A protein surface made of exposed β-strands and short loops poses a mixed chemical problem: a binder must cover its hydrophobic side chains without leaving the neighbouring backbone groups and charges buried and unpaired. The surface studied here belongs to the error-prone repair protein UmuD from Hydrogenophilus, and the binder was an antibody Fv. All structures and binding outcomes were computed, and none was measured.

Target sequence: MYSTGFPSPAEHEWEKPLSLDRYLIAHPLATFFMRVGGDSLIAHGIHPGDILIVDRAVTPKVGDWVIAVEAGSFAVRCVERGQPLMVWGVVVGIARKLR

Starting Fv: VH: QVQLQQPGAELVKPGASVKVSCKASGYSPPILAMYWVKQRPGQGLEWIGRIFPEFDKINYNQKFKGKATLTVDKSSSTAYMQLSSLTSEDSAVYYCAIWILDFDNELYYWGQGTSVTVSS VL: DIVMTQSQKFMSTSVGDRVSVTCKASQNVDSKLAWYQQKPGQSPKALIYSATWRQSGVPDRFTGSGSGTDFTLTISNVQSEDLAEYFCQQNYSDTSTFGAGTKLELK

Computed backbone of the complex, before any changes:
Amino acid sequence: MYSTGFPSPAEHEWEKPLSLDRYLIAHPLATFFMRVGGDSLIAHGIHPGDILIVDRAVTPKVGDWVIAVEAGSFAVRCVERGQPLMVWGVVVGIARKLR
Amino acid sequence: QVQLQQPGAELVKPGASVKVSCKASGYSPPILAMYWVKQRPGQGLEWIGRIFPEFDKINYNQKFKGKATLTVDKSSSTAYMQLSSLTSEDSAVYYCAIWILDFDNELYYWGQGTSVTVSS
Amino acid sequence: DIVMTQSQKFMSTSVGDRVSVTCKASQNVDSKLAWYQQKPGQSPKALIYSATWRQSGVPDRFTGSGSGTDFTLTISNVQSEDLAEYFCQQNYSDTSTFGAGTKLELK
């Protein structure tokens, strides 16, 4: 989002620059990052080396990508109707460095 | 720097019970699981069980069902393992361990162990 | 339960060598495998999780590989402080299990 306003005298605020933290992180105290290690999810646009932005305050719903706990490890799963998961957090975004 | 504090030793009589504590202290990201491992002198590692505090879920090794009871006090970040009906075969070092997520790393830390000695 | 087999109880090596510790699972565990180091009188220390990921603070001479049923911990350029016992552990099933361990000794 571009900042377009000039600050009013009462607020001395500068235009708010675009911030990935503000864009991607709605609940900073409930947000965690996880690096993708494998390539099994490339067909879904999730690549090795991606950082998943995981929000633990979001209630999962059908169609969400989530971090599930399965036995002693994490798994990246898509929530499906009638498929119970032990959901640790909802994936709300992805960060990918191209260089 | 997460630290796990366990008592160093417990001397107990056969037939009694003992409750071993494991307190997480220092900086501690959300704890995903806490688990317990037995090691007799000169022997390998035996997995006892794991508790997931956020999910109220416990997994036990079948060998330790009825022997070990795992609990957690979330307010103090302290896990407990109670061993019942103690025999000499229960004499061992008992480790607690935690599984946490710190930024983009899964981290596994172990306590220093509690030496439980069962003697008449 | 899933049996984790470390076929070598002892392995002899020299400082500077490359050594591989193997672990075989009785069934597929995907990449849900960890490696631990234990020195005498000390608690285990985590080296590798998810078969290939080094835990923060672990020297890069430790490398994990494999998936499915066959796994390897490789130590390149062995140092004297690497002389310890090494255990594999699967976290695939609700009941986790350890291998019996492999002691790395000096020749």

Binder residues carry the prefix H: or L: for the heavy or light chain and are numbered sequentially, without an antibody scheme, while target residues have no prefix. Each mutant was made from, and compared with, the best design so far, called the template.

The first mutant combined H:P30G and H:D104N. H:P30 in CDR-H1 had rested against F32, and H:D104 in CDR-H3 had formed a salt bridge with R35. Predicted binding was essentially unchanged, and the template was kept. The glycine made no lasting contact, and the asparagine only grazed F33 and M34. Neither original contact appeared essential, although a new salt bridge between L:K32 and E70 may have offset their loss.

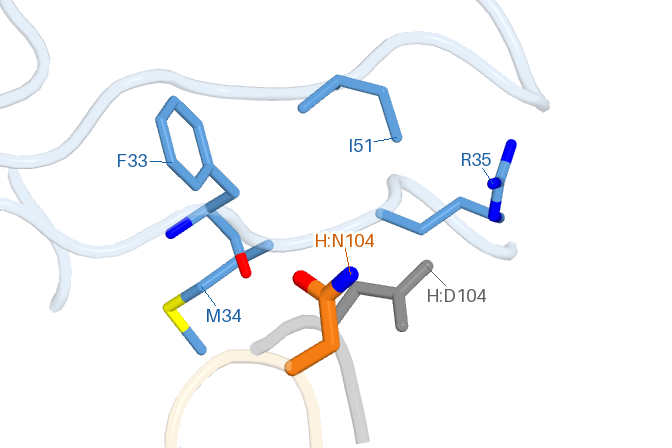
H:D104N is shown near F33, M34, R35 and I51, with the old side chain in gray, the new one in orange and target residues in blue. Each close-up shows one of several predicted models, with close polar atoms joined by dashes; the text follows the consensus of the predictions, so the two can differ.

L:S96W replaced a CDR-L3 serine that had no stable contact with the target. This mutant was predicted to bind better and became the template. The tryptophan lay against G72 and hydrogen-bonded to its backbone, while H:F103 and H:D104 gained hydrogen bonds to F33 and R35, respectively. Glycine leaves the main chain exposed, so a broad ring could probably cover a loop surface that serine was too short to reach.

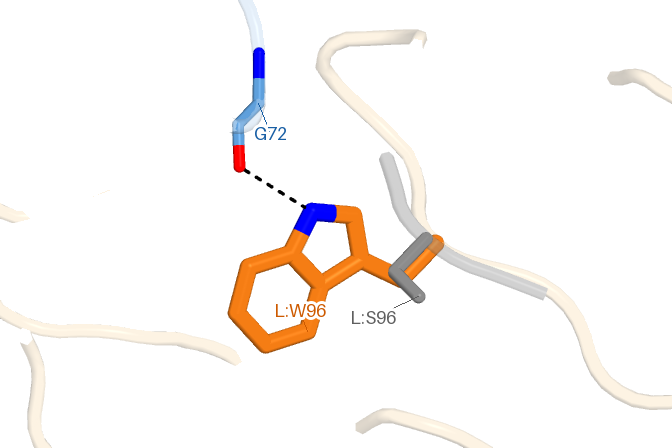
L:S96W is shown beside G72, with the old binder laid onto the new pose.

In CDR-L2, L:S50Q lengthened a residue that had only brushed G37. Computed binding stayed about level, and the mutation was not retained. The glutamine formed hydrogen bonds to the backbone of R35 and G37. Such bonds may only have repaid the cost of displacing water and ordering a flexible side chain.

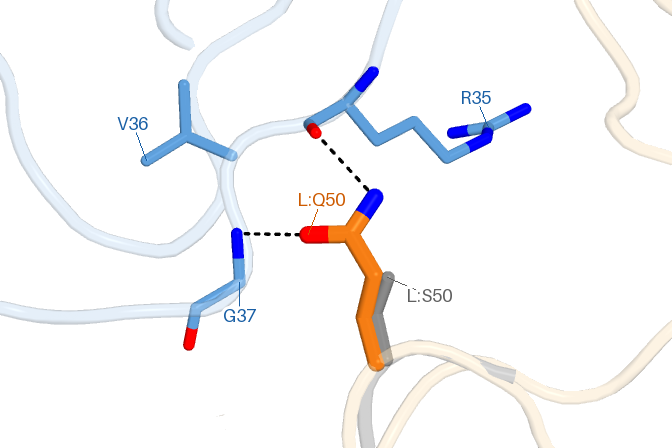
L:S50Q is shown with R35, V36 and G37.

H:F55L was tested together with L:Y92H. H:F55 in CDR-H2 had covered V69, M86, V87 and W88, whereas L:Y92 had made slight contact with A71 and G72. The pair was expected to hurt binding and was discarded. The leucine no longer reached V87, the histidine remained peripheral, and H:L101 lost contact with F32 and W88. Poorer coverage of the hydrophobic patch was a plausible cause, but neither mutation was tested alone.

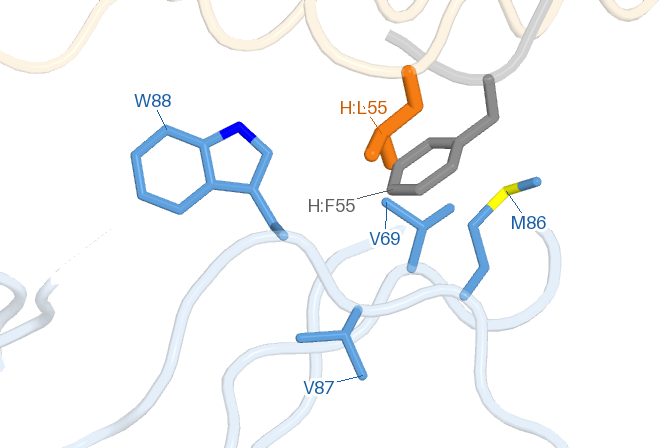
H:F55L is shown with V69, M86, V87 and W88.

The next mutant carried H:F52V and H:W99T. H:F52 in CDR-H2 had contacted V69 and F74, and H:W99 in CDR-H3 had lain against S73 and F74. Predicted binding was much weaker, so the template stood. The pose shifted, with the valine retaining only V69 and the threonine holding no steady contact. Small branched side chains probably could not fill the space left by the aromatic rings.

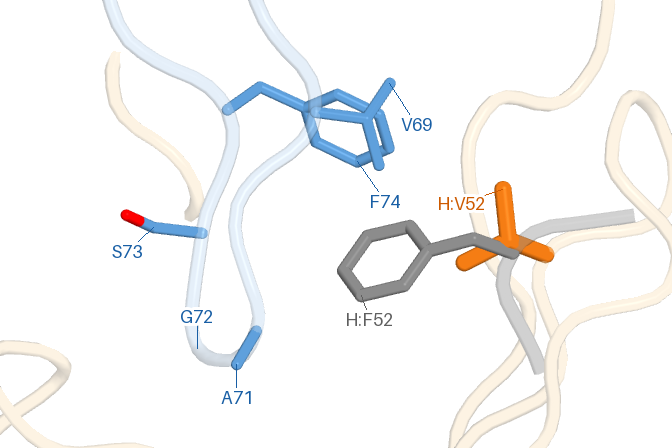
H:F52V is shown with V69 and the stretch from A71 to F74.

H:F52Y was then paired with L:S93Y. The phenylalanine had contacted V69 and F74, and the CDR-L3 serine had skimmed A71 and G72. Computed binding went up, and both mutations entered the template. H:Y52 sat against V69, G72 and M86 and hydrogen-bonded to the G72 backbone, while L:Y93 only grazed A71. H:W99 also extended its contacts to V69 and G72, although some hydrophobic contacts elsewhere lapsed. Tyrosine may suit this boundary between nonpolar side chains and exposed backbone because it offers both a ring and a hydroxyl, but the gain could not be assigned to either mutation.

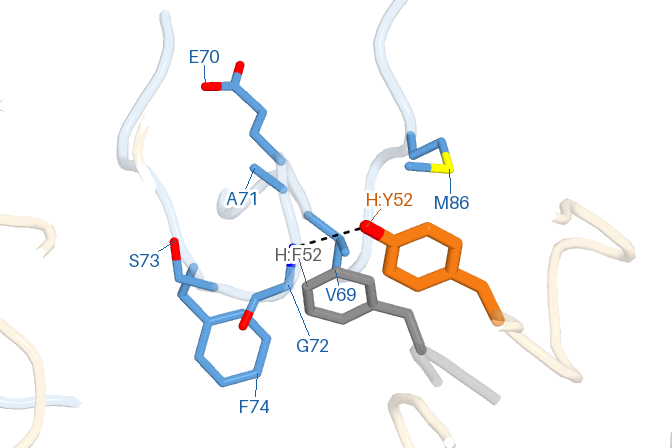
H:F52Y is shown with M86 and the stretch from V69 to F74.

The single mutation H:W99F altered a residue that now spanned V69, G72, S73 and F74. The mutant was expected to be a far weaker binder and was rejected. Phenylalanine kept the contacts from G72 to F74 but lost V69, and L:W53 parted from R35. The size of the effect suggested that aromatic character was insufficient here, and that the fit depended on the larger indole ring.

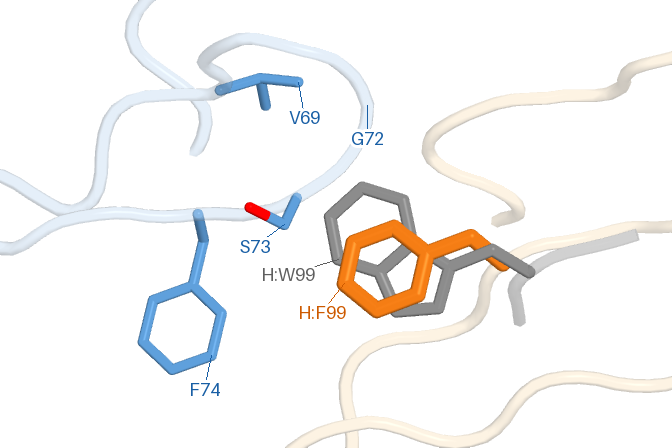
H:W99F is shown with V69, G72, S73 and F74.

H:R50L replaced a CDR-H2 arginine that had leaned on A71. It made no appreciable difference to predicted binding and was not carried forward. The leucine made only glancing contact with G72, and H:Y52 gained a hydrogen bond to the A71 backbone. The arginine had formed no salt bridge with the target, which may explain why its charge was dispensable.

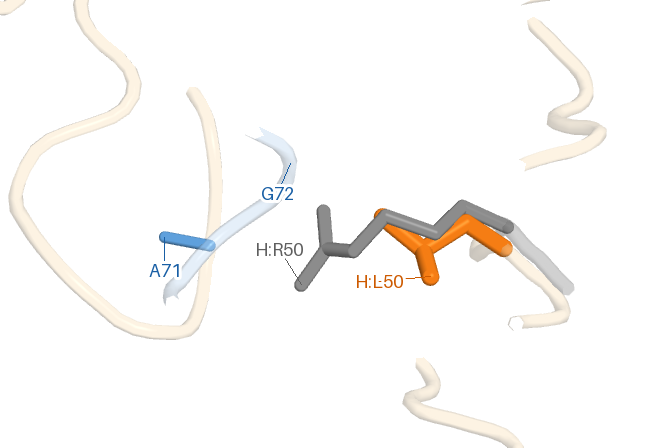
H:R50L is shown with A71 and G72.

Another mutant joined H:W99F to H:D104V. The tryptophan had covered V69 and G72 to F74, while the aspartate in this template only just reached F33. Computed binding went down sharply, and the template was unchanged. The valine made nonpolar contacts with F33, R35 and I51, but H:F99 held only S73 and F74. The result resembled that of H:W99F alone, suggesting that the added contacts did not compensate for the smaller ring.

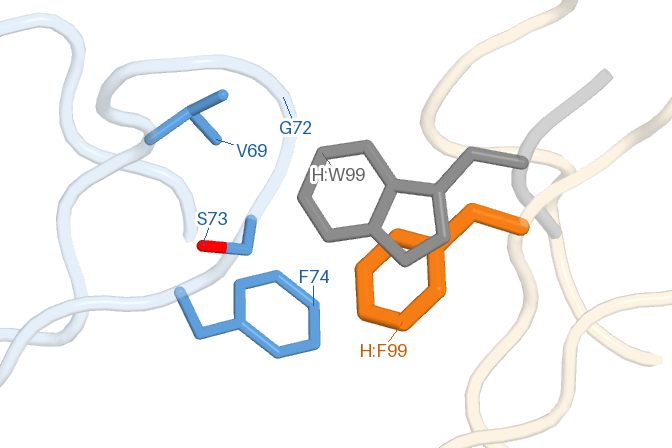
H:W99F, from the mutant that also carried H:D104V, is shown with V69, G72, S73 and F74.

H:E54L and L:K32E were introduced together. H:E54 in CDR-H2 had formed a salt bridge with R56, and L:K32 in CDR-L1 had hydrogen-bonded to S73 and the F74 backbone. This mutant was predicted to bind far worse and was dropped. It could not be placed reliably on the target, so its contacts were unknown. Leucine cannot pair with arginine, and glutamate cannot replace lysine as a hydrogen-bond donor; either change, or both, could have been responsible.

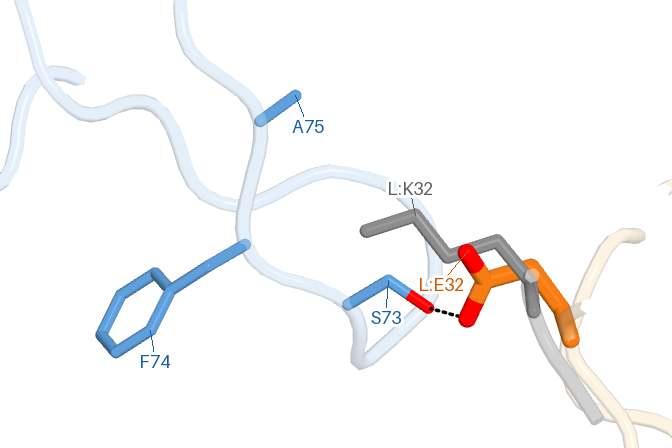
L:K32E is shown with S73, F74 and A75.

H:F103E was combined with L:W53V. H:F103 in CDR-H3 had lightly touched F32, and L:W53 in CDR-L2 had rested on R35 and G37. Predicted binding was stronger, and this mutant became the template. The glutamate stayed at the fringe of F32 and the valine made no persistent contact, but H:D104 now settled against F33 and hydrogen-bonded to its backbone. The contacts of the mutated residues did not explain the gain. Removing peripheral bulk may have let CDR-H3 seat better, although the separate contributions were unresolved.

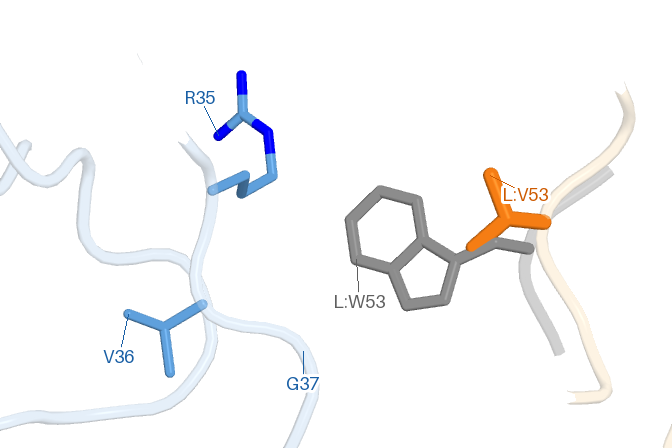
L:W53V is shown with R35, V36 and G37.

The combination of H:W99F and H:D104V was repeated on this template, where the tryptophan still spanned V69 and G72 to F74 and the aspartate bonded to the F33 backbone. The mutant was expected to be a weaker binder and was not kept. H:F99 again lost V69 and G72, while H:V104 contacted F33, M34 and R35 and made a main-chain hydrogen bond with R35. The penalty was milder than before, but contacts along this strand apparently still failed to replace what was lost.

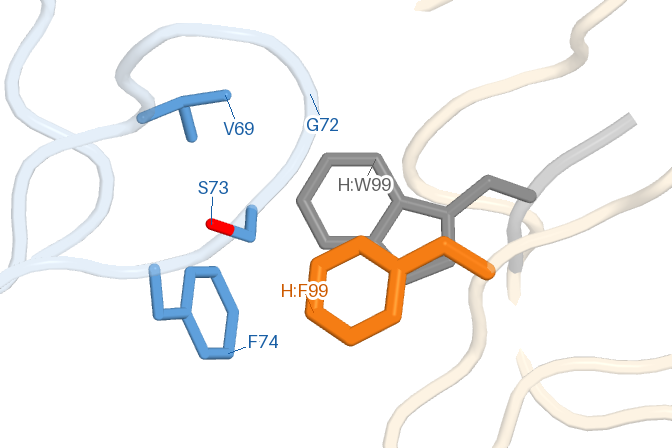
H:W99F is shown on the updated template with V69, G72, S73 and F74.

H:D104V was next paired with L:V53W, which restored the original tryptophan. The aspartate had engaged F33, and L:V53 had no regular partner on the target. Computed binding went down, and neither mutation was adopted. H:V104 touched F33 without a hydrogen bond, and L:W53 covered R35, V36 and G37. The added light-chain contact apparently did not outweigh the missing polar interaction, though the tryptophan could also have carried its own cost.

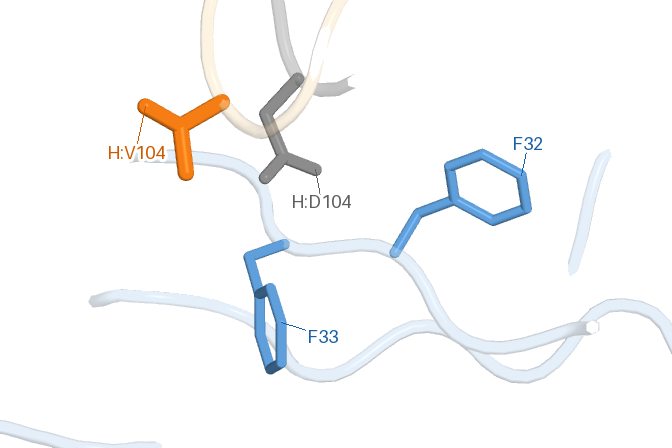
H:D104V is shown with F32 and F33.

H:K57D and H:W99S changed a CDR-H2 lysine that had lain along M86 and the tryptophan that had covered V69 and G72 to F74. Predicted binding was far weaker, and the template was retained. No dependable model of the complex emerged. Loss of the indole was a likely cause, given the other substitutions at H:W99, but the charge reversal may also have contributed.

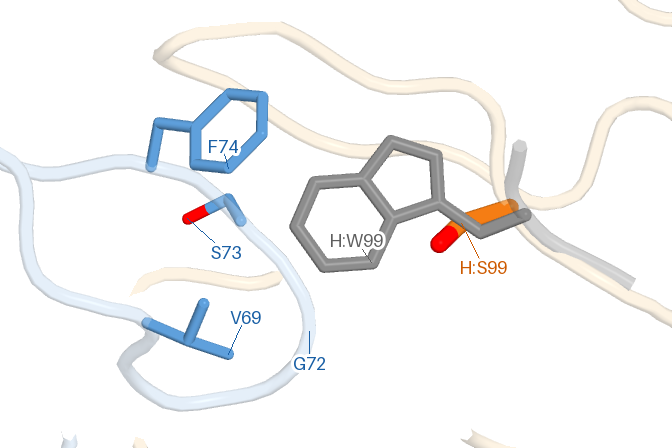
H:W99S is shown with V69, G72, S73 and F74, with the mutant laid onto the template's pose.

H:D104V was also tested alone, replacing the aspartate that had touched F33 and bonded to its backbone. The mutation was expected to hurt and was not retained. Valine preserved the contact but lost the hydrogen bond, while H:F55 regained W88. Together with the earlier tolerance of asparagine, albeit in a double mutant of a different template, this suggested that a small polar side chain suited the strand backbone better than a branched hydrophobic one.

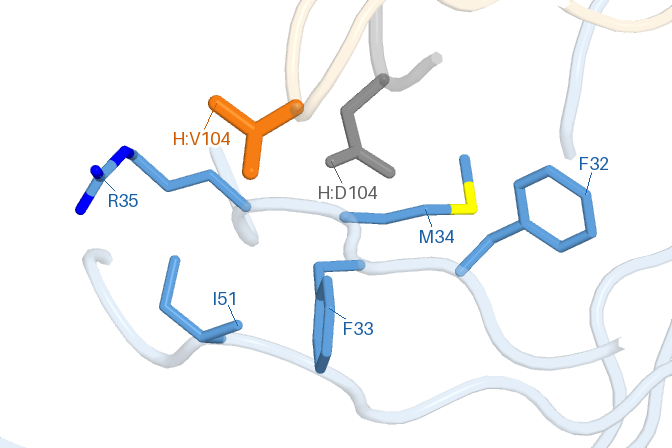
H:D104V is shown with I51 and the stretch from F32 to R35.

The best design overall carried H:F52Y, H:F103E, L:W53V, L:S93Y and L:S96W. It was predicted to bind far better than the starting Fv, and its interface was modelled with confidence.

Final Fv: VH: QVQLQQPGAELVKPGASVKVSCKASGYSPPILAMYWVKQRPGQGLEWIGRIYPEFDKINYNQKFKGKATLTVDKSSSTAYMQLSSLTSEDSAVYYCAIWILDEDNELYYWGQGTSVTVSS VL: DIVMTQSQKFMSTSVGDRVSVTCKASQNVDSKLAWYQQKPGQSPKALIYSATVRQSGVPDRFTGSGSGTDFTLTISNVQSEDLAEYFCQQNYYDTWTFGAGTKLELK

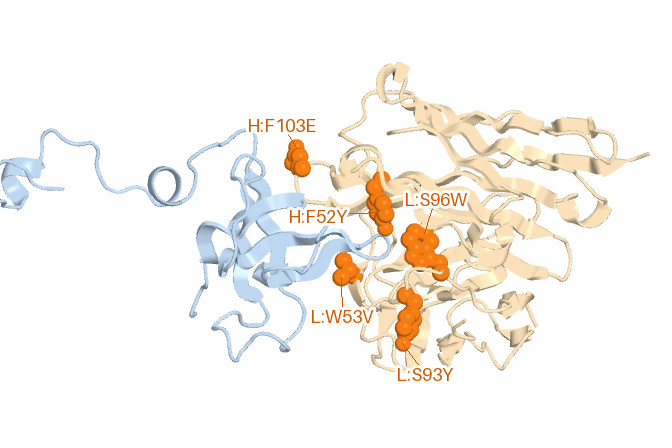
The final complex is shown with the target in pale blue, the binder in pale orange and the side chains that differ from the start as orange spheres.

Taken together, the predictions favored large aromatic side chains around the target segment from V69 to F74, particularly rings that could also form hydrogen bonds. Single mutations supported H:W99 across this segment and L:W96 at the A71–G72 loop, while H:Y52, bonded to the G72 backbone, was favored as part of a pair. H:L32, H:F55 and H:L101 covered the adjoining hydrophobic surface, including F32, M86 and W88. The modelled polar contacts came from H:D104 at the F33 backbone, H:E54 at R56 and L:K32 at S73 and F74, although the last two were tested only together.

The predictions disfavored every smaller replacement tried for H:W99, even phenylalanine, as well as valine in place of H:D104. They also went against the double mutants that shrank H:F55 or altered the charges of H:E54 and L:K32. H:R50 and L:S50 tolerated the changes tried, and the peripheral rings of H:F103 and L:W53 were better replaced, at least jointly. Extra contacts near R35 and G37 did not reliably raise predicted binding, and never made up for poorer aromatic coverage of the central loop.